# Changing a nanobody at its interface with a PIN domain-containing protein

The target was a PIN domain-containing protein.

Target sequence: MLLVLDASVVTKWFKKEKFTDAALKIREEFRKGEHELIVPDLVLYEISNAMRYDESFTPEMIKDSQDSLMDMEMEIVTPTREILKNSVDIAEEREITIYDASYMALAELIEATLITADGKLFEEIKDMSFVQFISEFNDK

Starting nanobody (the binder), numbered sequentially along the chain: EVQLVESGGGQVETGGSLRLSCQASGSTDLISFVAWFRQRPGKEREFVATIFHFIDLATYGSSVKGRFTISRDNAKSTVYLQMNSLKPEDTAVYYCYANALDGNSWGQGTQVTVSS

Structure prediction before any mutation:
Amino acid sequence: MLLVLDASVVTKWFKKEKFTDAALKIREEFRKGEHELIVPDLVLYEISNAMRYDESFTPEMIKDSQDSLMDMEMEIVTPTREILKNSVDIAEEREITIYDASYMALAELIEATLITADGKLFEEIKDMSFVQFISEFNDK
Amino acid sequence: EVQLVESGGGQVETGGSLRLSCQASGSTDLISFVAWFRQRPGKEREFVATIFHFIDLATYGSSVKGRFTISRDNAKSTVYLQMNSLKPEDTAVYYCYANALDGNSWGQGTQVTVSS
Repeated sequence: MLLVLDASVVTKWFKKEKFTDAALKIREEFRKGEHELIVPDLVLYEISNAMRYDESFTPEMIKDSQDSLMDMEMEIVTPTREILKNSVDIAEEREITIYDASYMALAELIEATLITADGKLFEEIKDMSFVQFISEFNDK
Repeated sequence: EVQLVESGGGQVETGGSLRLSCQASGSTDLISFVAWFRQRPGKEREFVATIFHFIDLATYGSSVKGRFTISRDNAKSTVYLQMNSLKPEDTAVYYCYANALDGNSWGQGTQVTVSS
């Protein structure tokens, strides 16, 4: 399947949290070639910042985690005019940030499924046909 | 919570090798990563190495990179620190540390002494 993951999912590869087992299953399925993973380059900054707020992560750990994400060979997408402009429309309609809307704009453009583990965000976007909450995706 | 027990410390000559073990028990399924720290006499604890529980990623402090290797065996709930090319300045008490969802844990420490 063609998947877009947001930072709420990718973060769980590095920290034991609610839904970490589901997030790790997606990662393993990608390593087996069962999924294609595409992410905005924004996700790299979001993950780095999340780790920085956890005092248990040393700067060295954060840098090596960045290398690990880059080495996974996920397709990392820079913004296009179309993604950016559609992000504005989604953010306005849903009253969410441009940062969050960029994940939906990317997923919609490439006809991918967006997987999120962010319950608050999901409440704003759950009626979009291409969005799934992580628990519902892995229960199949 | 997680309990940690270190072993494998001892005395070794300069240039020698030791392998430390850190065995975890309790809520080991809640661990995010395991790290080794060391405390030299009269100094504060310093970072040595970390290994993530779920992914094959390890990180090393600059003073040990290239000489030490951290690894894990999740079936045995054990993390290892292989210490090669040991120097007198590696003499310290080595502590195992676990970052986990239900709290962070330290082991009791194991002494490593490297003689000239």

All structures and binding effects described here were computed, and none is an experimental measurement.

## Step 1: T50F

The binder's T50, in CDR2, packed against target M61. Replacing it with phenylalanine gave a large predicted loss, and the starting design remained the parent sequence. The variant could not be placed on the target with confidence. An aromatic ring often pairs well with methionine, but binder F33 and F52 already touched M61, so there may have been no room for another ring.

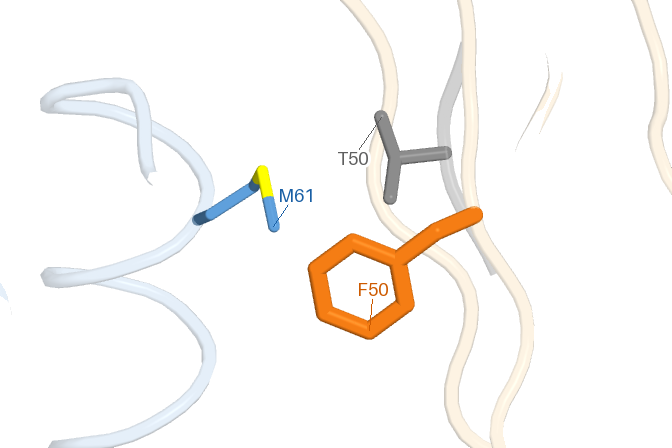
T50F beside target M61, with the old side chain in gray, the new one in orange and target residues in blue. Here and below, any dashes link polar atoms that lie close in one sampled model; the text goes by what most predictions agree on, which may be fewer bonds.

## Step 2: F33P and A58K

In the binder, F33 of CDR1 lay against target S56, F57 and M61, while A58 of CDR2 only grazed target D64. The calculation strongly disfavored the pair of changes, and no reliable binding arrangement emerged. Proline removes the aromatic surface and restricts the backbone, which made F33P a plausible culprit, although this step alone could not separate the two.

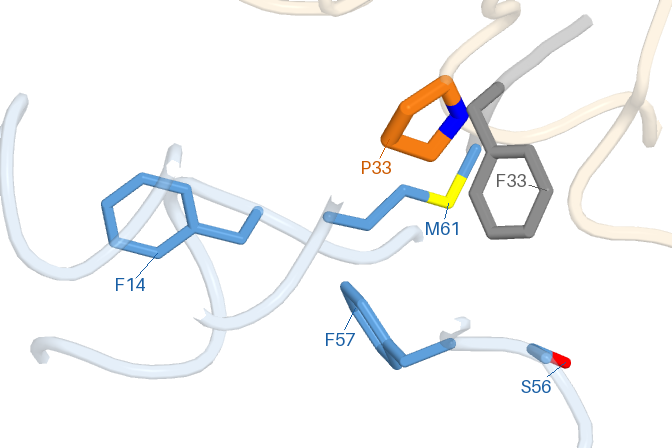
F33P with target F14, S56, F57 and M61.

## Step 3: S32W

The binder's S32, in CDR1, rested against target K15 and hydrogen-bonded to the backbone of K16. Tryptophan here was predicted to weaken binding greatly. The model found no dependable position for the variant. A serine reaching the target's backbone sits at close quarters, where a bulky double ring probably could neither fit nor reproduce the bond.

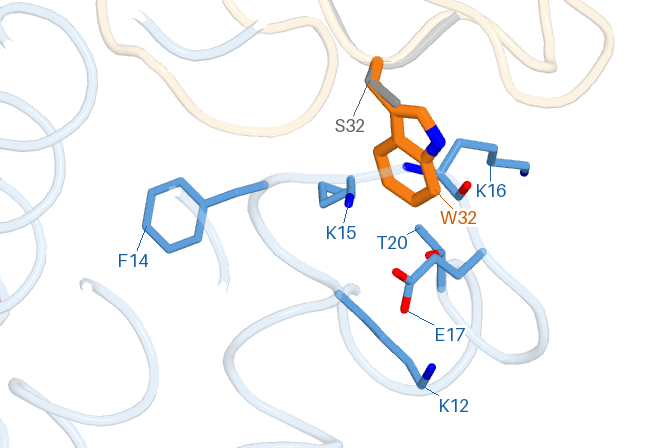
S32W, overlaid on the parent's pose, near target F14, K15, K16 and E17.

## Step 4: D29W

Binder D29, also in CDR1, made only marginal contact with target K16. The tryptophan variant was inferior by the score, and its placement was uncertain. So faint a contact explains little, though removing a negative charge near a lysine-rich target loop may have been costly.

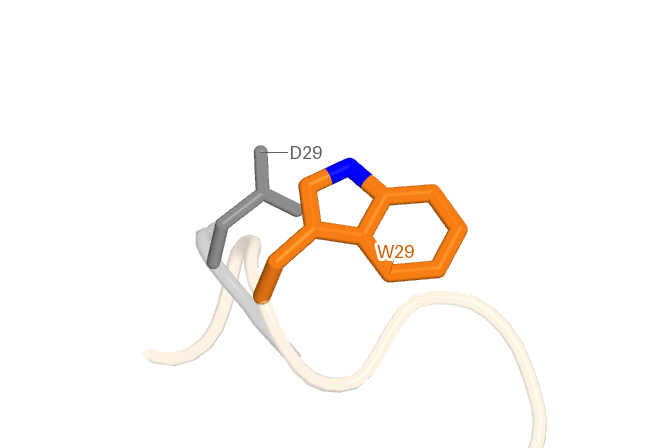
D29W, with no target residue close enough to be drawn.

## Step 5: F33L and F54M

Two binder rings were replaced together: F33, which touched target S56, F57 and M61, and F54 in CDR2, which touched target K16, T20 and L24. The modelled interface deteriorated sharply, leaving no trustworthy picture of the complex. Both replacements were hydrophobic, so hydrophobicity alone was evidently not enough at one or both positions.

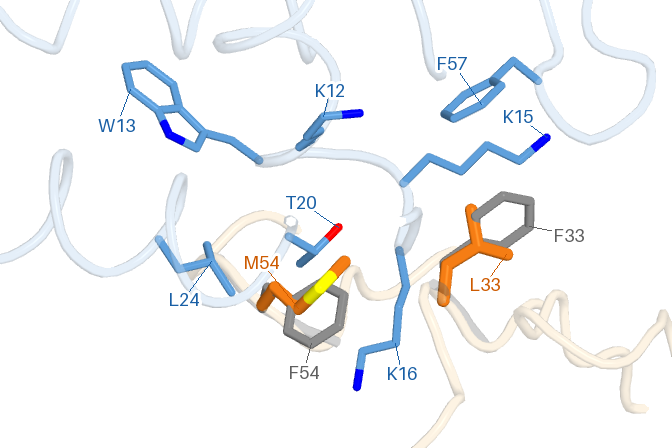
F54M and F33L with target K16, T20, L24 and F57.

## Step 6: F33I and T50F

Binder F33 and T50 shared target M61 as a partner, and F33 also reached target S56 and F57. Changing both, which in effect moved the ring from one position to the other, brought a large predicted loss. The variant had no well-defined pose. T50F had been very costly by itself, so the effect of isoleucine was unknown, but it did not rescue the ring at position 50.

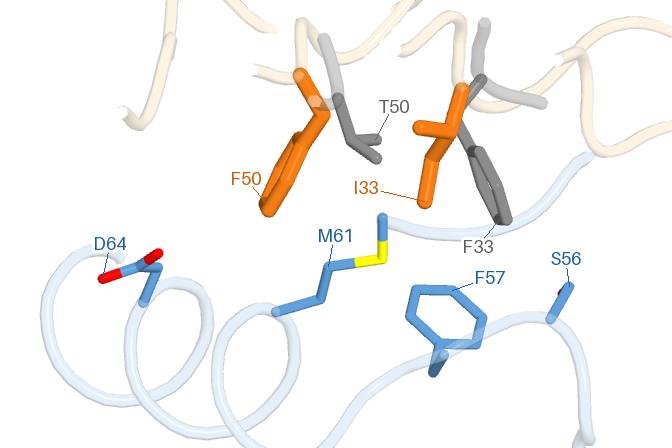
F33I and T50F with target S56, F57, M61 and D64.

## Step 7: A58K

The binder's A58, which lightly brushed target D64, was changed to lysine. The calculation strongly favored this variant, and it became the parent sequence.

K58 still made only glancing contact with D64. Elsewhere, binder L101 began to pack on target K16, and binder Y97 lost its hydrogen bond to target S56. These shifts did not clearly explain the gain. Longer-range attraction to the acidic target residues E60 and D64 may have contributed. The result also pointed to F33P as the damaging change in step 2.

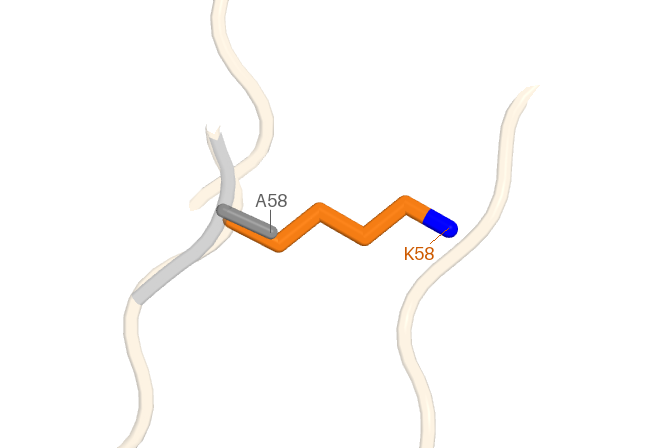
A58K, with no target residue near enough to be shown.

## Step 8: L57A

In the parent sequence, the binder's CDR2 residue L57 lay against D64 and S65 on a target helix. Shortening it to alanine was predicted to weaken binding severely, and the complex could no longer be modelled with confidence. Leucine probably supplied a close fit along the helix that a lone methyl group could not provide.

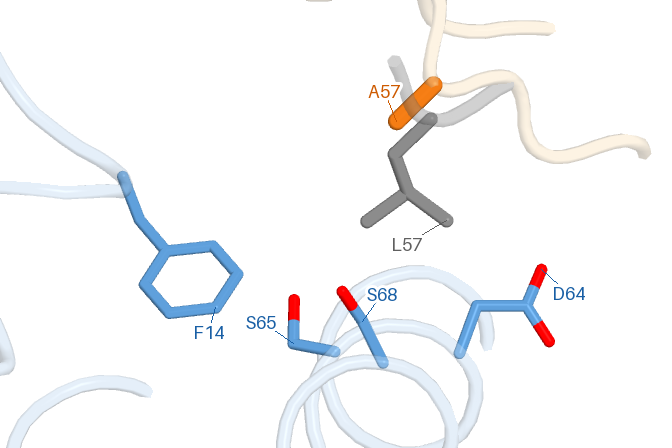
L57A, overlaid on the parent's pose, with target F14, D64, S65 and S68.

## Step 9: H53Y and L101E

Binder H53, in CDR2, had no consistent contact with the target, while L101, in CDR3, packed on target K16. The double variant was superior by the score, and both changes joined A58K in the parent sequence.

Y53 likewise made no lasting contact, but E101 touched both K16 and E17 of the target. Glutamate may suit this charged, lysine-rich loop better than leucine does, although no salt bridge appeared. Tyrosine could also have helped indirectly by shaping CDR2, so neither change could be credited alone.

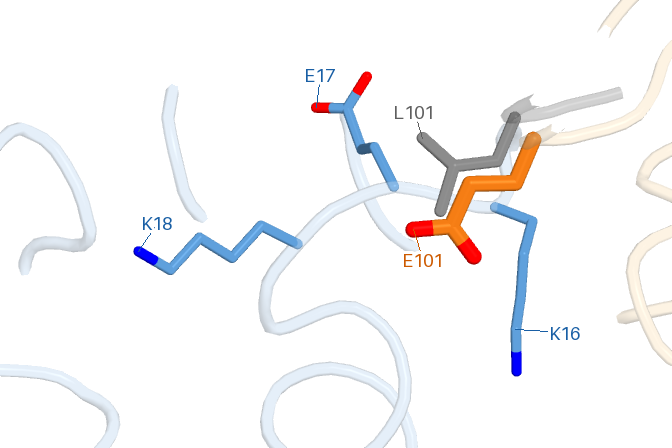
L101E beside target K16, E17 and K18.

## Step 10: I55R

The binder's I55, in CDR2, packed against target F14, R27 and M72. With arginine in its place, the modelled interface deteriorated badly, and no convincing pose remained. The change probably put a charge against the nonpolar F14 and M72 while also bringing it close to the like charge of R27.

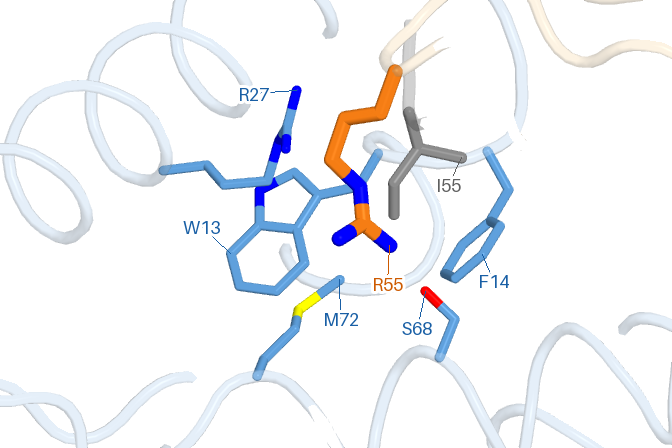
I55R, overlaid on the parent's pose, among target W13, F14, R27 and M72.

## Step 11: S32N and F54N

Binder S32 touched target K15 and hydrogen-bonded to the K16 backbone, and binder F54 covered target K15, K16, T20 and L24. Asparagine at both positions was heavily disfavored by the calculation.

N32 packed on K15 and K16, but its hydrogen bond went to the backbone of target F14. N54 retained only L24. Binder D29 gained a backbone hydrogen bond to K16, and binder L57 reached F14, yet these additions did not compensate. The shifted bond at position 32, the lost nonpolar coverage at position 54, or both could have been responsible.

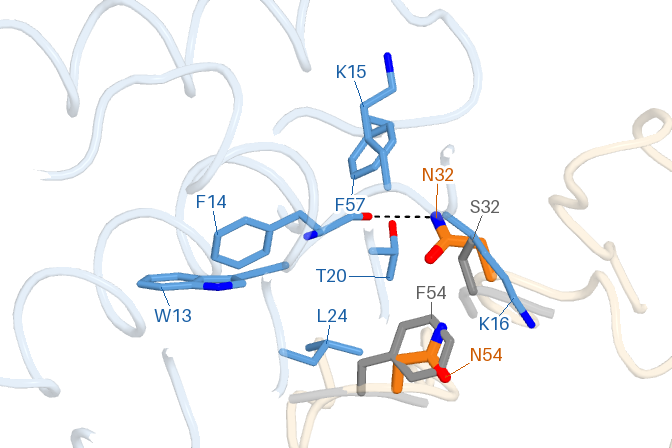
F54N and S32N with target F14, K15, K16, T20 and L24.

## Step 12: L30D

The binder's L30, in CDR1, made only slight contact with target K16. Aspartate left predicted binding essentially unchanged and was not carried forward. D30 remained just as peripheral to K16, suggesting that an opposite charge offers little when it hardly engages its partner.

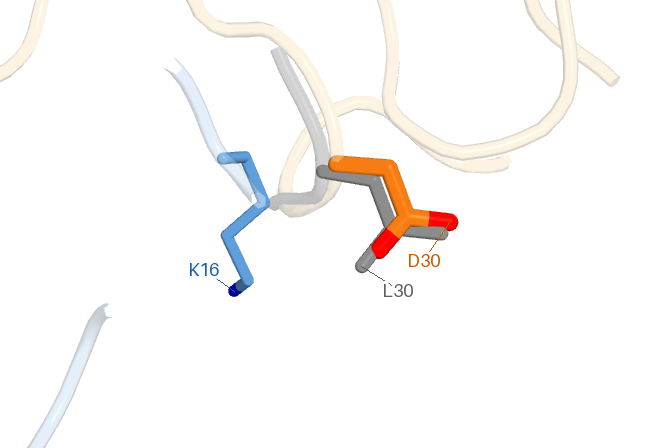
L30D near target K16.

## Step 13: L30D and L57F

Binder L30 skimmed target K16, while binder L57 packed along target D64, S65 and S68. Changing them together produced a large predicted loss, with no reliable placement on the target. Because L30D alone had been neutral, L57F was the likely cause. Alanine had also fared badly at position 57, so this site seemed to need leucine's intermediate size and shape.

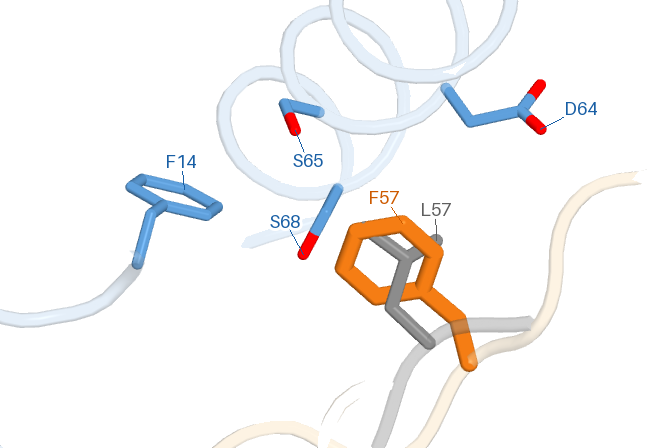
L57F with target F14, D64, S65 and S68.

## Step 14: F52L

The binder's F52, in CDR2, contacted a hydrophobic cluster formed by target F14, F57 and M61. Leucine was predicted to weaken binding. L52 kept the contact with F14 but lost the other two, which suggested that the broader aromatic ring was needed to span the cluster.

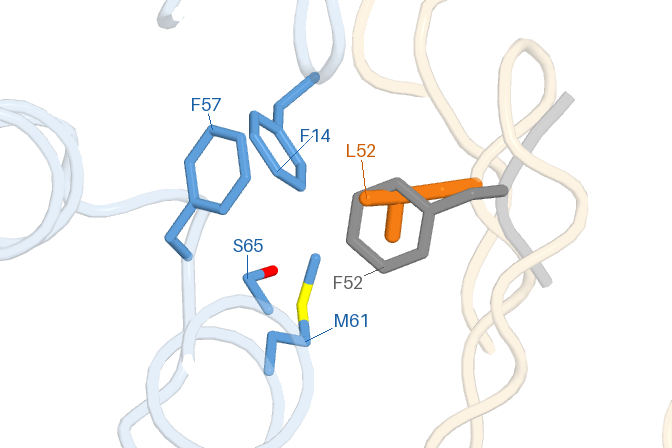
F52L with target F14, F57, M61 and S65.

## Step 15: S32T

Binder S32, with its packing on target K15 and its hydrogen bond to the K16 backbone, was changed to threonine. This variant was far inferior by the score, and its pose was unresolved. Threonine keeps the hydroxyl and adds just a methyl group. Taken with the tryptophan and asparagine variants, the result suggested a tight site with little tolerance for anything larger than serine.

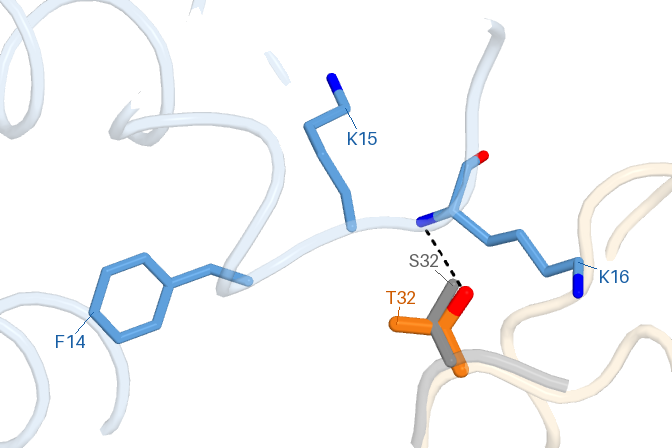
S32T beside target F14, K15 and K16.

## Step 16: N104R

The binder's N104, in CDR3, was only just in contact with target S56. The calculation strongly disfavored arginine here. R104 nevertheless packed on target E55 and formed a salt bridge with it, so the new contacts did not account for the loss. An attractive charge pair was no guarantee of a better modelled complex.

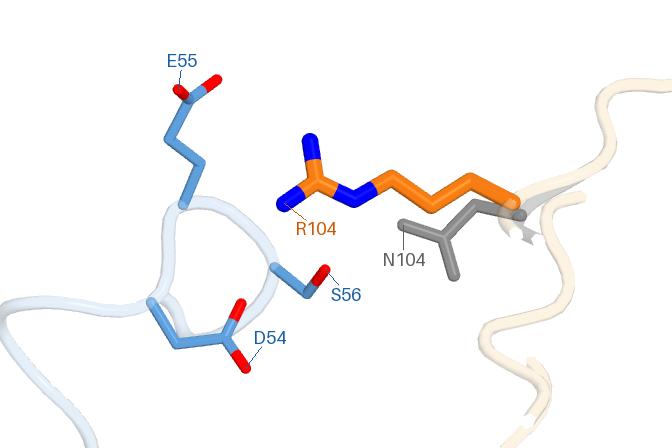
N104R with target D54, E55 and S56.

## Step 17: F54L

Binder F54 lay against target K15, K16, T20 and L24. Changing it to leucine gave a predicted gain, and the variant became the parent sequence.

L54 kept all four partners and added target W13 and F14, while the neighboring binder residue I55 also reached W13. A compact, branched side chain probably settled further into this site than the ring could. Methionine and asparagine had been tried here only alongside other changes, so their individual effects remained unknown.

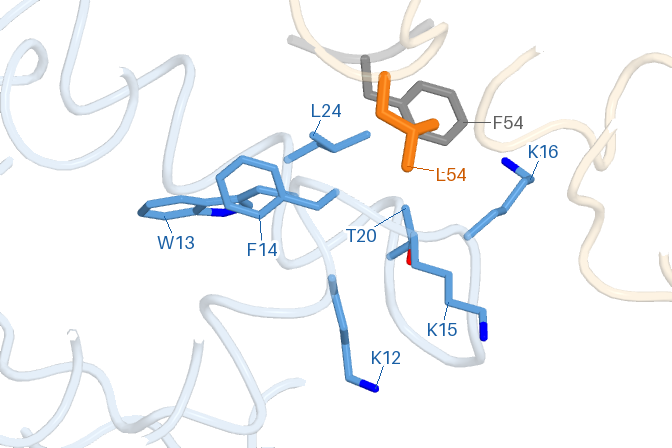
F54L with target W13, F14, K15, K16, T20 and L24.

## The resulting design

The best design carried H53Y, F54L, A58K and L101E. It was far superior to the starting nanobody by the score, and its interface was predicted with confidence.

Final sequence: EVQLVESGGGQVETGGSLRLSCQASGSTDLISFVAWFRQRPGKEREFVATIFYLIDLKTYGSSVKGRFTISRDNAKSTVYLQMNSLKPEDTAVYYCYANAEDGNSWGQGTQVTVSS

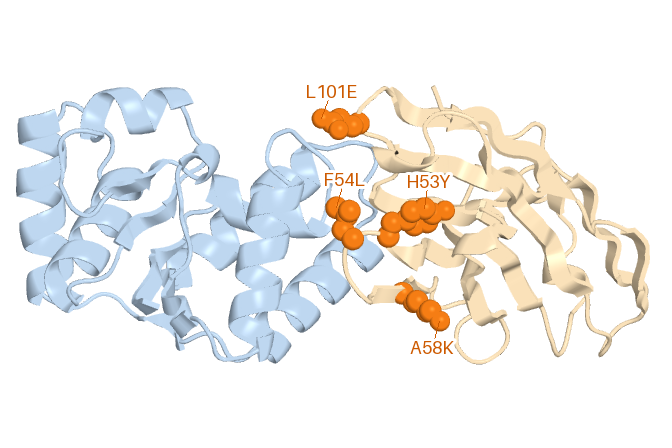
The whole final complex, with the target in pale blue, the binder in pale orange and the side chains that differ from the start as orange spheres.

## What the predictions favor against this target

The predictions favored a closely fitted hydrophobic center. Binder F52 spanned target F14, F57 and M61, with binder F33 and the small T50 also meeting M61. Every variant that replaced F33 fared badly, though always with a second change present. Aliphatic side chains suited the rest of CDR2's nonpolar face: L54 against target W13, F14, T20 and L24, I55 against W13, F14 and R27, and L57 against D64 and S68.

Hydrogen bonds bordered this center, from binder S32 to the target K16 backbone, T59 to target D64, and N99 to target S56. Binder framework residues F37 and F47 covered target T58, and binder Y97 packed on S56. Of these positions, only 32 was varied, and serine was preferred. At the edges, the calculation favored lysine at binder position 58 and, as a pair, tyrosine at 53 with glutamate at 101.

The predictions argued against extra bulk at binder positions 32 and 50, tryptophan at 29, leucine at 52, a much smaller or larger residue at 57, and arginine at 55 or 104. Overall, they favored side chains matched in size and shape to each site, while added bulk or a new salt bridge did not by itself improve predicted binding.